Fitting a nanobody to the strands of CcmA

A protein surface that mixes charged and greasy side chains poses an awkward chemical problem. Covering the greasy ones is favorable, but doing so can also strip water from the charges beside them. This site on CcmA, a cell shape determination protein from Silvanigrellales, is such a surface, with valine, isoleucine and leucine lying among acidic and basic residues on a set of strands and loops.

The target sequence: MPFSLLGSQTFFQGKVILKGEARLAGHIEGTIISEDVLIIEESALIKGEIHGIVVEVSGVFEGNLHAAELLRLTPTARVEGDIAAYKLVVEEGAKLLGKLSSLDPPRHLKDDITLTVVS

The starting binder, a nanobody (VHH): QWQLVESGGGLVQAGGSLRLSCTASGFTISDYIMGWYRQTAGNEREWVAFIGRFGSTPDADSVKGRFTISRDNAKNTVYLQMNSLKPEDTAVYYCAARNVRGPLTGDGRRYWGQGTPVTVSS

Predicted starting complex, target first:
């Protein structure tokens, strides 16, 4: 199972491309590009940019975050800055300060495959 | 030719269980984040659960602990096991697949099944 972990005792500065599932718990400054589920753990401090698909945040994020499908903020999440998400879920206790932009509308007519159960 | 085909929906009494299946044809789900949404009349589709390509499963608070998503890449199928069903779970349930190349281009694709209705009676 491809899995990336950046532990709570690390500091990284730069650009990271995460092709598989990842859990980030340390301090990262820079750009994170995720091609799978990305989990920002409670101990994490991330500053900069996140470009992902399904992103769950339990730690601290400052900067620009783009989640193409889902951004979920759990109760411990602290997010400041500009975020864009197709679906945003903010659980009770999470804090969000800044600008929210929607990636709406749903593209079901543009991107849908015709479902033909009978064919 | 691409398809996502849901099955397993139906009528069930409150407290009961259903298992939804979604089988893909024309592509392999191993390269996709898979998920379930649901929709009631007059409302937008609501996220229920996602499963990453390698097994991470974020799920919605409203269904946490009651629904379990899983995937079987060998059968090209994703499942939603729904337990302890409540009348508010009544909806049409949609399978979704998300292309992983989307975040690098900013223009990802979402593929949807036709939906399978679930009715939970009191």
């Amino acid at each position: 199972m491809p899995f990336s972990l950046l532990g709570s005792q690390t500091f990284f500065q730069g650009k990271v491309i995460l092709k598989g599932e990842a859990r980030l718990a340390g301090h990262i400054e820079g750009t994170i590009i995720s091609e799978d589920v990305l989990i920002i753990e409670e101990s994490a401090l991330i500053k900069g940019e996140i470009h992902g698909i399904v992103v769950e945040v339990s730690g601290v994020f400052e900067g620009n975050l783009h989640a193409a499908e889902l951004l979920r903020l759990t109760p411990t999440a602290r997010v400041e800055g500009d975020i864009a998400a197709y679906k945003l879920v903010v659980e009770e206790g999470a804090k969000l300060l800044g600008k929210l932009s929607s990636l709406d509308p749903p593209r079901h007519l543009k991107d849908d495959i015709t479902l033909t159960v009978v064919s | 030719q691409w398809q996502l085909v849901e099955s397993g929906g139906g009528l069930v009494q409150a407290g009961g269980s259903l298992r939804l299946s979604c089988t893909a044809s024309g592509f392999t789900i191993s390269d996709y984040i898979m998920g379930w949404y649901r929709q009631t009349a007059g409302n937008e589709r609501e996220w229920v659960a996602f499963i990453g390509r390698f097994g991470s499963t974020p799920d919605a608070d409203s269904v946490k602990g009651r629904f379990t998503i899983s995937r079987d890449n060998a059968k090209n199928t994703v499942y939603l096991q729904m337990n302890s069903l409540k009348p508010e779970d009544t909806a049409v349930y949609y399978c979704a697949a998300r292309n992983v190349r989307g975040p690098l281009t900013g223009d990802g694709r979402r593929y949807w099944g036709q939906g399978t209705p679930v009715t939970v009676s009191s």

All structures and outcomes here are computed, and none has been checked by experiment. Residues are numbered sequentially along each chain, with no antibody numbering scheme.

In the starting model, the binder's CDR2 loop lies against target E21, D36 and V37, CDR1 meets target I53 and V54, and CDR3 stretches from target I33 to E69 and Y86. The framework also takes part, around target L70 and K87. Each variant is made from, and compared with, the best design so far, called the template.

Q: Is predicted binding lost with S56T?

A: No, it improves. In CDR2, binder S56 makes a backbone hydrogen bond to target E21 and rests against E21 and V37. Threonine keeps these contacts, adds another hydrogen bond to E21 and reaches target I39. Its extra methyl group plausibly helps to orient the hydroxyl while covering nonpolar surface.

The pose also shifts, so the gain may not be purely local. Binder R53 and D59 gain backbone hydrogen bonds to target E21 and E56 respectively, binder P58 meets target E56, and binder F54 leaves target G20. S56T joins the template.

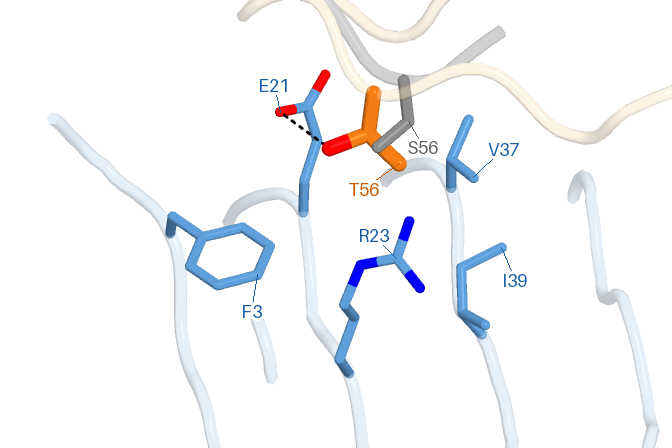
S56T, with the old side chain in gray, the new one in orange and target F3, E21, R23, V37 and I39 in blue. Dashes in these pictures mark polar contacts in a single prediction; only those that persist from model to model count as bonds in the text.

Q: What's the modelled binding outcome of G55Y?

A: A reduction. Binder G55, in CDR2, hydrogen bonds through its backbone to target E21. The tyrosine variant cannot be placed reliably on the target, so its contacts are unknown. Glycine fits tight spaces and allows unusual backbone angles, and a large ring may spoil either advantage. The template keeps G55.

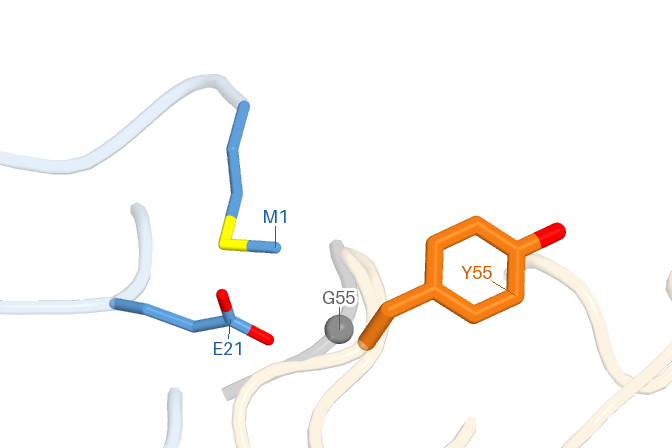
G55Y beside target M1 and E21.

Q: Where does the I51F variant land relative to the template?

A: Below it, in the prediction. Binder I51, also in CDR2, only grazes target V37, and the phenylalanine variant yields no dependable pose. The contacts explain little here, though the bulkier ring might disturb the packing that supports the loop. I51 stays.

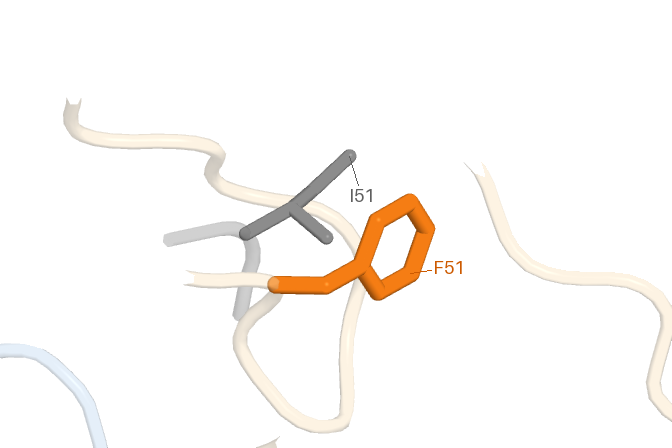
I51F, with no target residue near enough to be drawn.

Q: Is the R110G variant expected to bind less well than the template?

A: Yes, weaker binding is predicted. Binder R110, in CDR3, forms a salt bridge with target E69, hydrogen bonds to the backbone of target A68 and lies against E69 and Y86. Glycine has no side chain to do any of this, which is the likely cause, although the variant's pose is too uncertain to interpret. The template is unchanged.

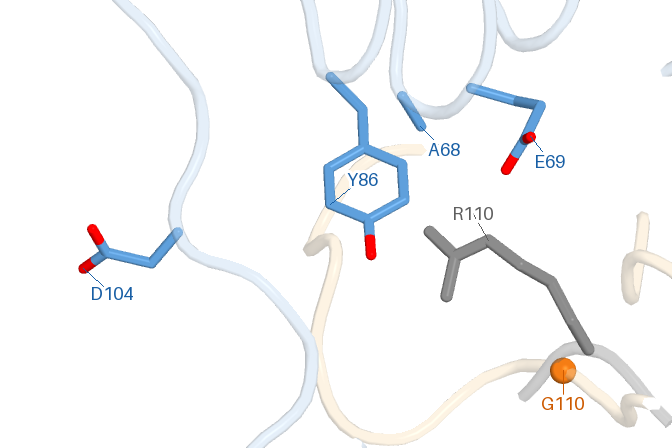
R110G with target A68, E69, Y86 and D104.

Q: True or false: relative to the template, P58L is predicted to favor binding.

A: True, and by a large computed margin. Binder P58, in CDR2, touches target V37 and E56, whereas leucine sits against target I39 and E56. The longer, branched side chain probably makes a better nonpolar fit with the isoleucine and the carbon stem of the glutamate. The gain comes even though binder D59 loses its backbone hydrogen bond to target E56. The template now carries S56T+P58L.

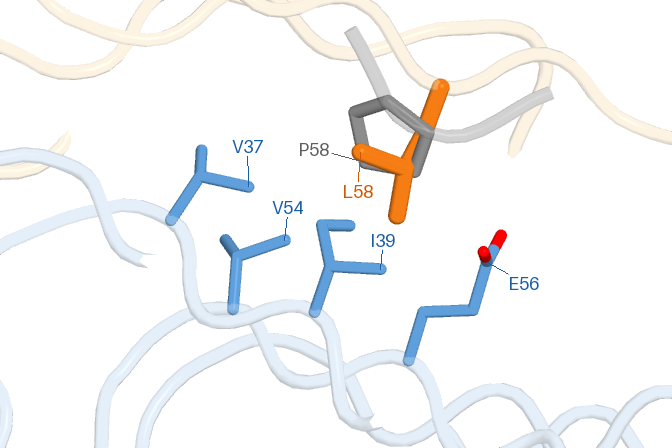
P58L among target V37, I39, V54 and E56.

Q: Is predicted binding lost with L58R?

A: Yes, it declines. Like leucine, arginine contacts target I39 and E56, and it adds a salt bridge to E56. Elsewhere, binder Y37 and F54 pick up contacts with target Y86 and G20. But the new positive charge also lies close to target R23. That repulsion, along with the cost of partly burying a charge, may outweigh the salt bridge. L58 stays.

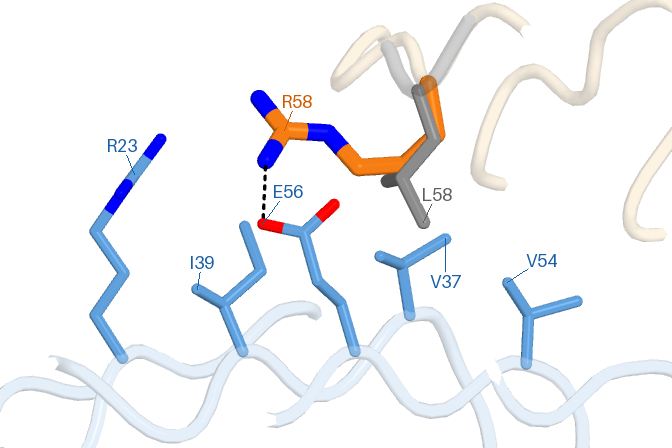
L58R with target R23, V37, I39, V54 and E56.

Q: What's the computed binding outcome of I33V?

A: A reduction. The binder's I33, in CDR1, rests on target D36, I53 and V54. Valine is one carbon shorter and reaches only D36, so losing the nonpolar partners is a likely cause. Other contacts change too: binder Y37, W47 and F54 gain some packing, while binder L58 leaves target I39 and binder R53 loses its backbone hydrogen bond to target E21. The template keeps isoleucine.

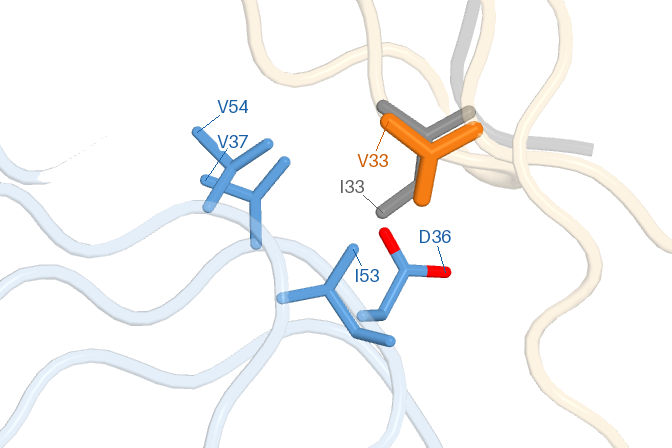
Binder I33V beside target D36, V37, I53 and V54.

Q: Where does the G52D variant land relative to the template?

A: Far below it, in the prediction. Binder G52, in CDR2, sits just within reach of target E21, D36 and V37. No trustworthy pose emerges with aspartate. A reasonable inference is that it forces both bulk and negative charge into a narrow space already flanked by acids. G52 stays.

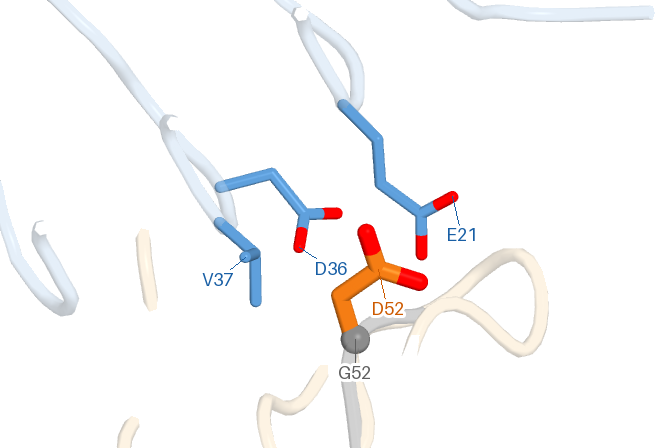
The G52D variant laid onto the template's pose, with target E21, D36 and V37.

Q: Is the N99D variant expected to bind less well than the template?

A: No, better binding is predicted. Binder position 99, in CDR3, only brushes target I53 as either asparagine or aspartate, so the contacts do not explain the result. The new charge might help to steady this arginine-rich loop, but that is conjecture. The template becomes S56T+P58L+N99D.

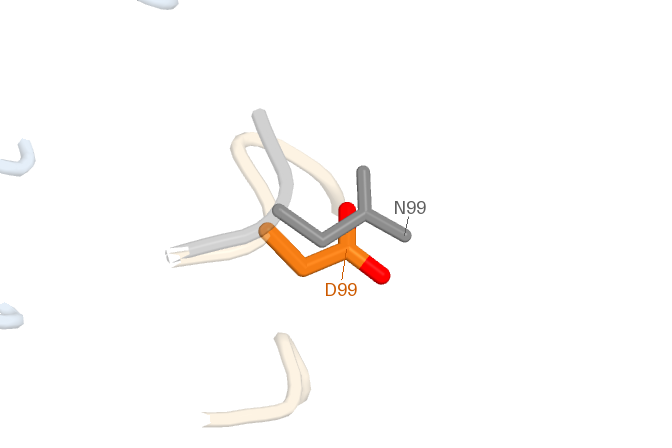
N99D, with no target residue close enough to appear.

Q: True or false: on this updated template, I33V is predicted to favor binding.

A: False, it is expected to disfavor binding. Valine again keeps target D36 and gives up target I53 and V54. This time no contacts change elsewhere, which strengthens the inference that isoleucine's extra reach is what matters. The substitution is not kept.

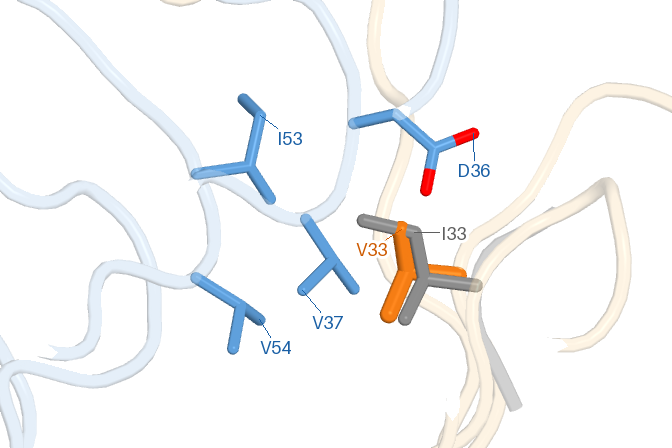
Binder I33V with target D36, V37, I53 and V54.

Q: Is predicted binding lost with L104E?

A: No, it's about the same. Binder L104, in CDR3, lies against target I33 and H51. Glutamate keeps only the contact with target I33, while binder R110 gains a salt bridge to target D112. The position may be exposed enough for glutamate's stem to pack while its charge stays in water. With no clear gain, the template retains L104.

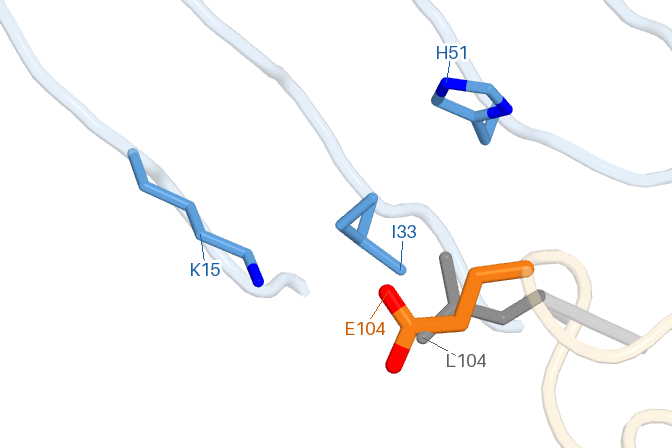
L104E near target K15, I33 and H51.

Q: What's the modelled binding outcome of L58G?

A: A large reduction. Leucine's packing against target I39 and E56 disappears, and glycine merely skims target R72. The pose shifts, separating binder Y37 from target K87 and binder F50 from target E69, and breaking the backbone hydrogen bond from binder R53 to target E21. Leucine therefore seems to help seat the wider interface, and it stays.

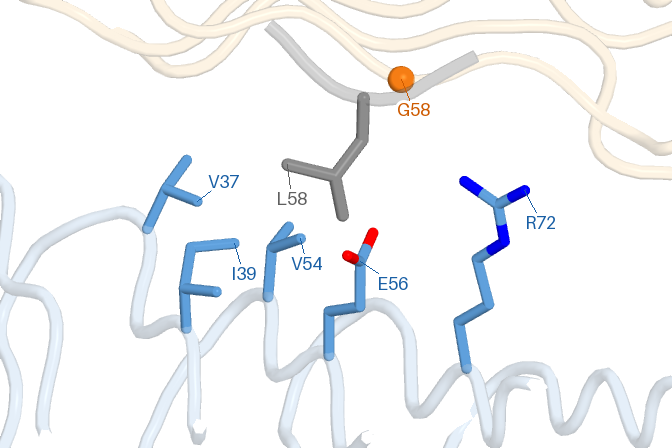
L58G with target V37, I39, V54, E56 and R72.

Q: Where does the F50I variant land relative to the template?

A: On par, in the prediction. Binder F50, at the start of CDR2, covers target V54, E69 and L70. Isoleucine holds on to V54 and L70 but not E69, and binder R53 loses its backbone hydrogen bond to target E21. Covering the nonpolar residues appears to be the main job here, and it may not require a ring. The template keeps F50.

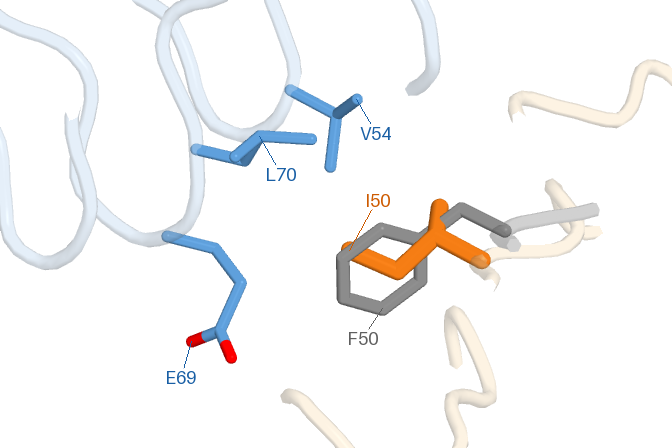
F50I beside target V54, E69 and L70.

Q: Is the R53N variant expected to bind less well than the template?

A: Yes, much weaker binding is predicted. Binder R53, in CDR2, lies against target D36 and forms a salt bridge with it. It also hydrogen bonds to the backbone of target K19 and E35, and makes backbone hydrogen bonds to target E21 and D36. The variant adopts a different pose, in which asparagine makes a backbone hydrogen bond to target E69 instead. A short, neutral side chain presumably cannot sustain the original network. R53 stays.

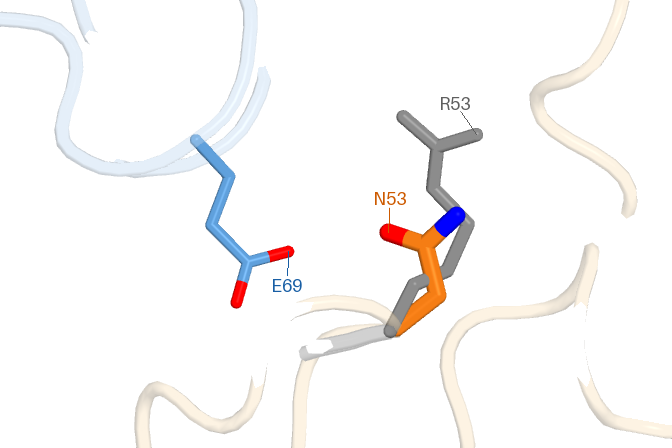
R53N, with the old binder laid onto the new pose beside target E69.

Q: True or false: relative to the template, P103L is predicted to favor binding.

A: False, binding is expected to weaken. Binder P103, in CDR3, nestles against target E35 and G52. Leucine keeps target G52 but trades E35 for I53. Proline's ring may hold the loop in a useful shape or simply fit better here, and the new nonpolar contact apparently does not compensate. P103 stays.

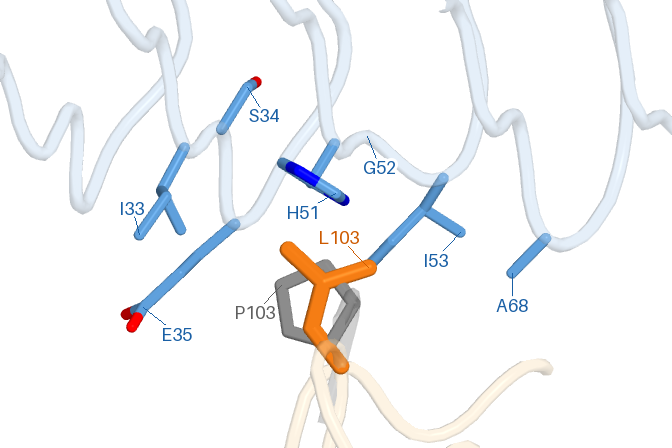
P103L among target residues including E35, H51, G52 and I53.

Q: Is predicted binding lost with R110G on the current template?

A: Yes, it declines sharply. Arginine's salt bridge to target E69, hydrogen bond to target A68 and packing against target Y86 give way to backbone hydrogen bonds with target R107 and L109. Binder P103 and L104 also lose touch with target G52 and H51, suggesting that R110 helps to position the rest of CDR3. The template is unchanged.

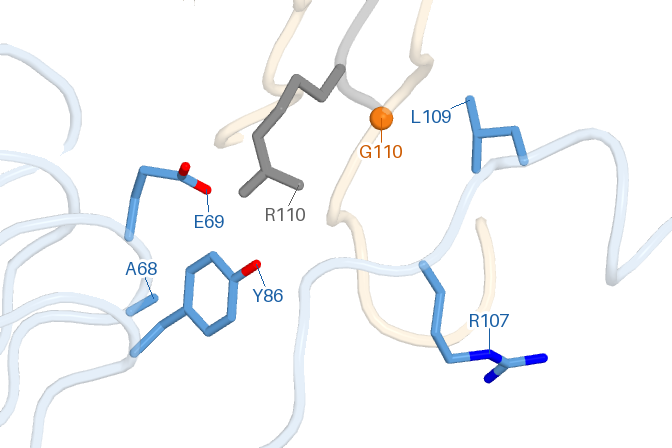
R110G with target A68, E69, Y86, R107 and L109.

The best design overall is S56T+P58L+N99D. Its interface is modelled with confidence, and it is predicted to bind far better than the starting nanobody.

Its sequence: QWQLVESGGGLVQAGGSLRLSCTASGFTISDYIMGWYRQTAGNEREWVAFIGRFGTTLDADSVKGRFTISRDNAKNTVYLQMNSLKPEDTAVYYCAARDVRGPLTGDGRRYWGQGTPVTVSS

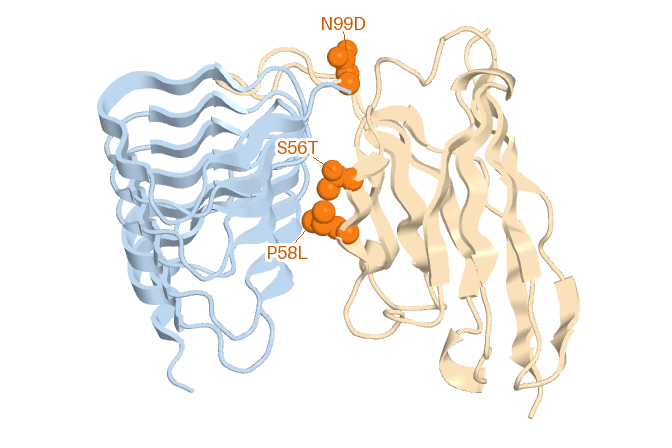
The whole final complex, with the target in pale blue, the binder in pale orange and the side chains changed by S56T+P58L+N99D as orange spheres.

The predictions favor a binder that meets this target's acids with well-placed arginines: R53 at target D36 and the nearby backbone, and R110 at target E69 and A68. They also favor side chains that reach its nonpolar patches, notably leucine at binder position 58 against target I39 and isoleucine at binder position 33 against target I53 and V54. Threonine at binder position 56 suits the boundary between target E21 and the greasy V37 and I39. In CDR3, P103 and D99 are preferred, the latter for reasons the contacts do not reveal.

There is some latitude at binder position 50, which accepts isoleucine, and at 104, which accepts glutamate. The predictions argue against added bulk at binder I51 and G55, an aspartate at binder G52, and shortening binder I33, R53, L58 or R110. They also disfavor arginine at binder position 58, where reaching target E56 means approaching target R23 as well.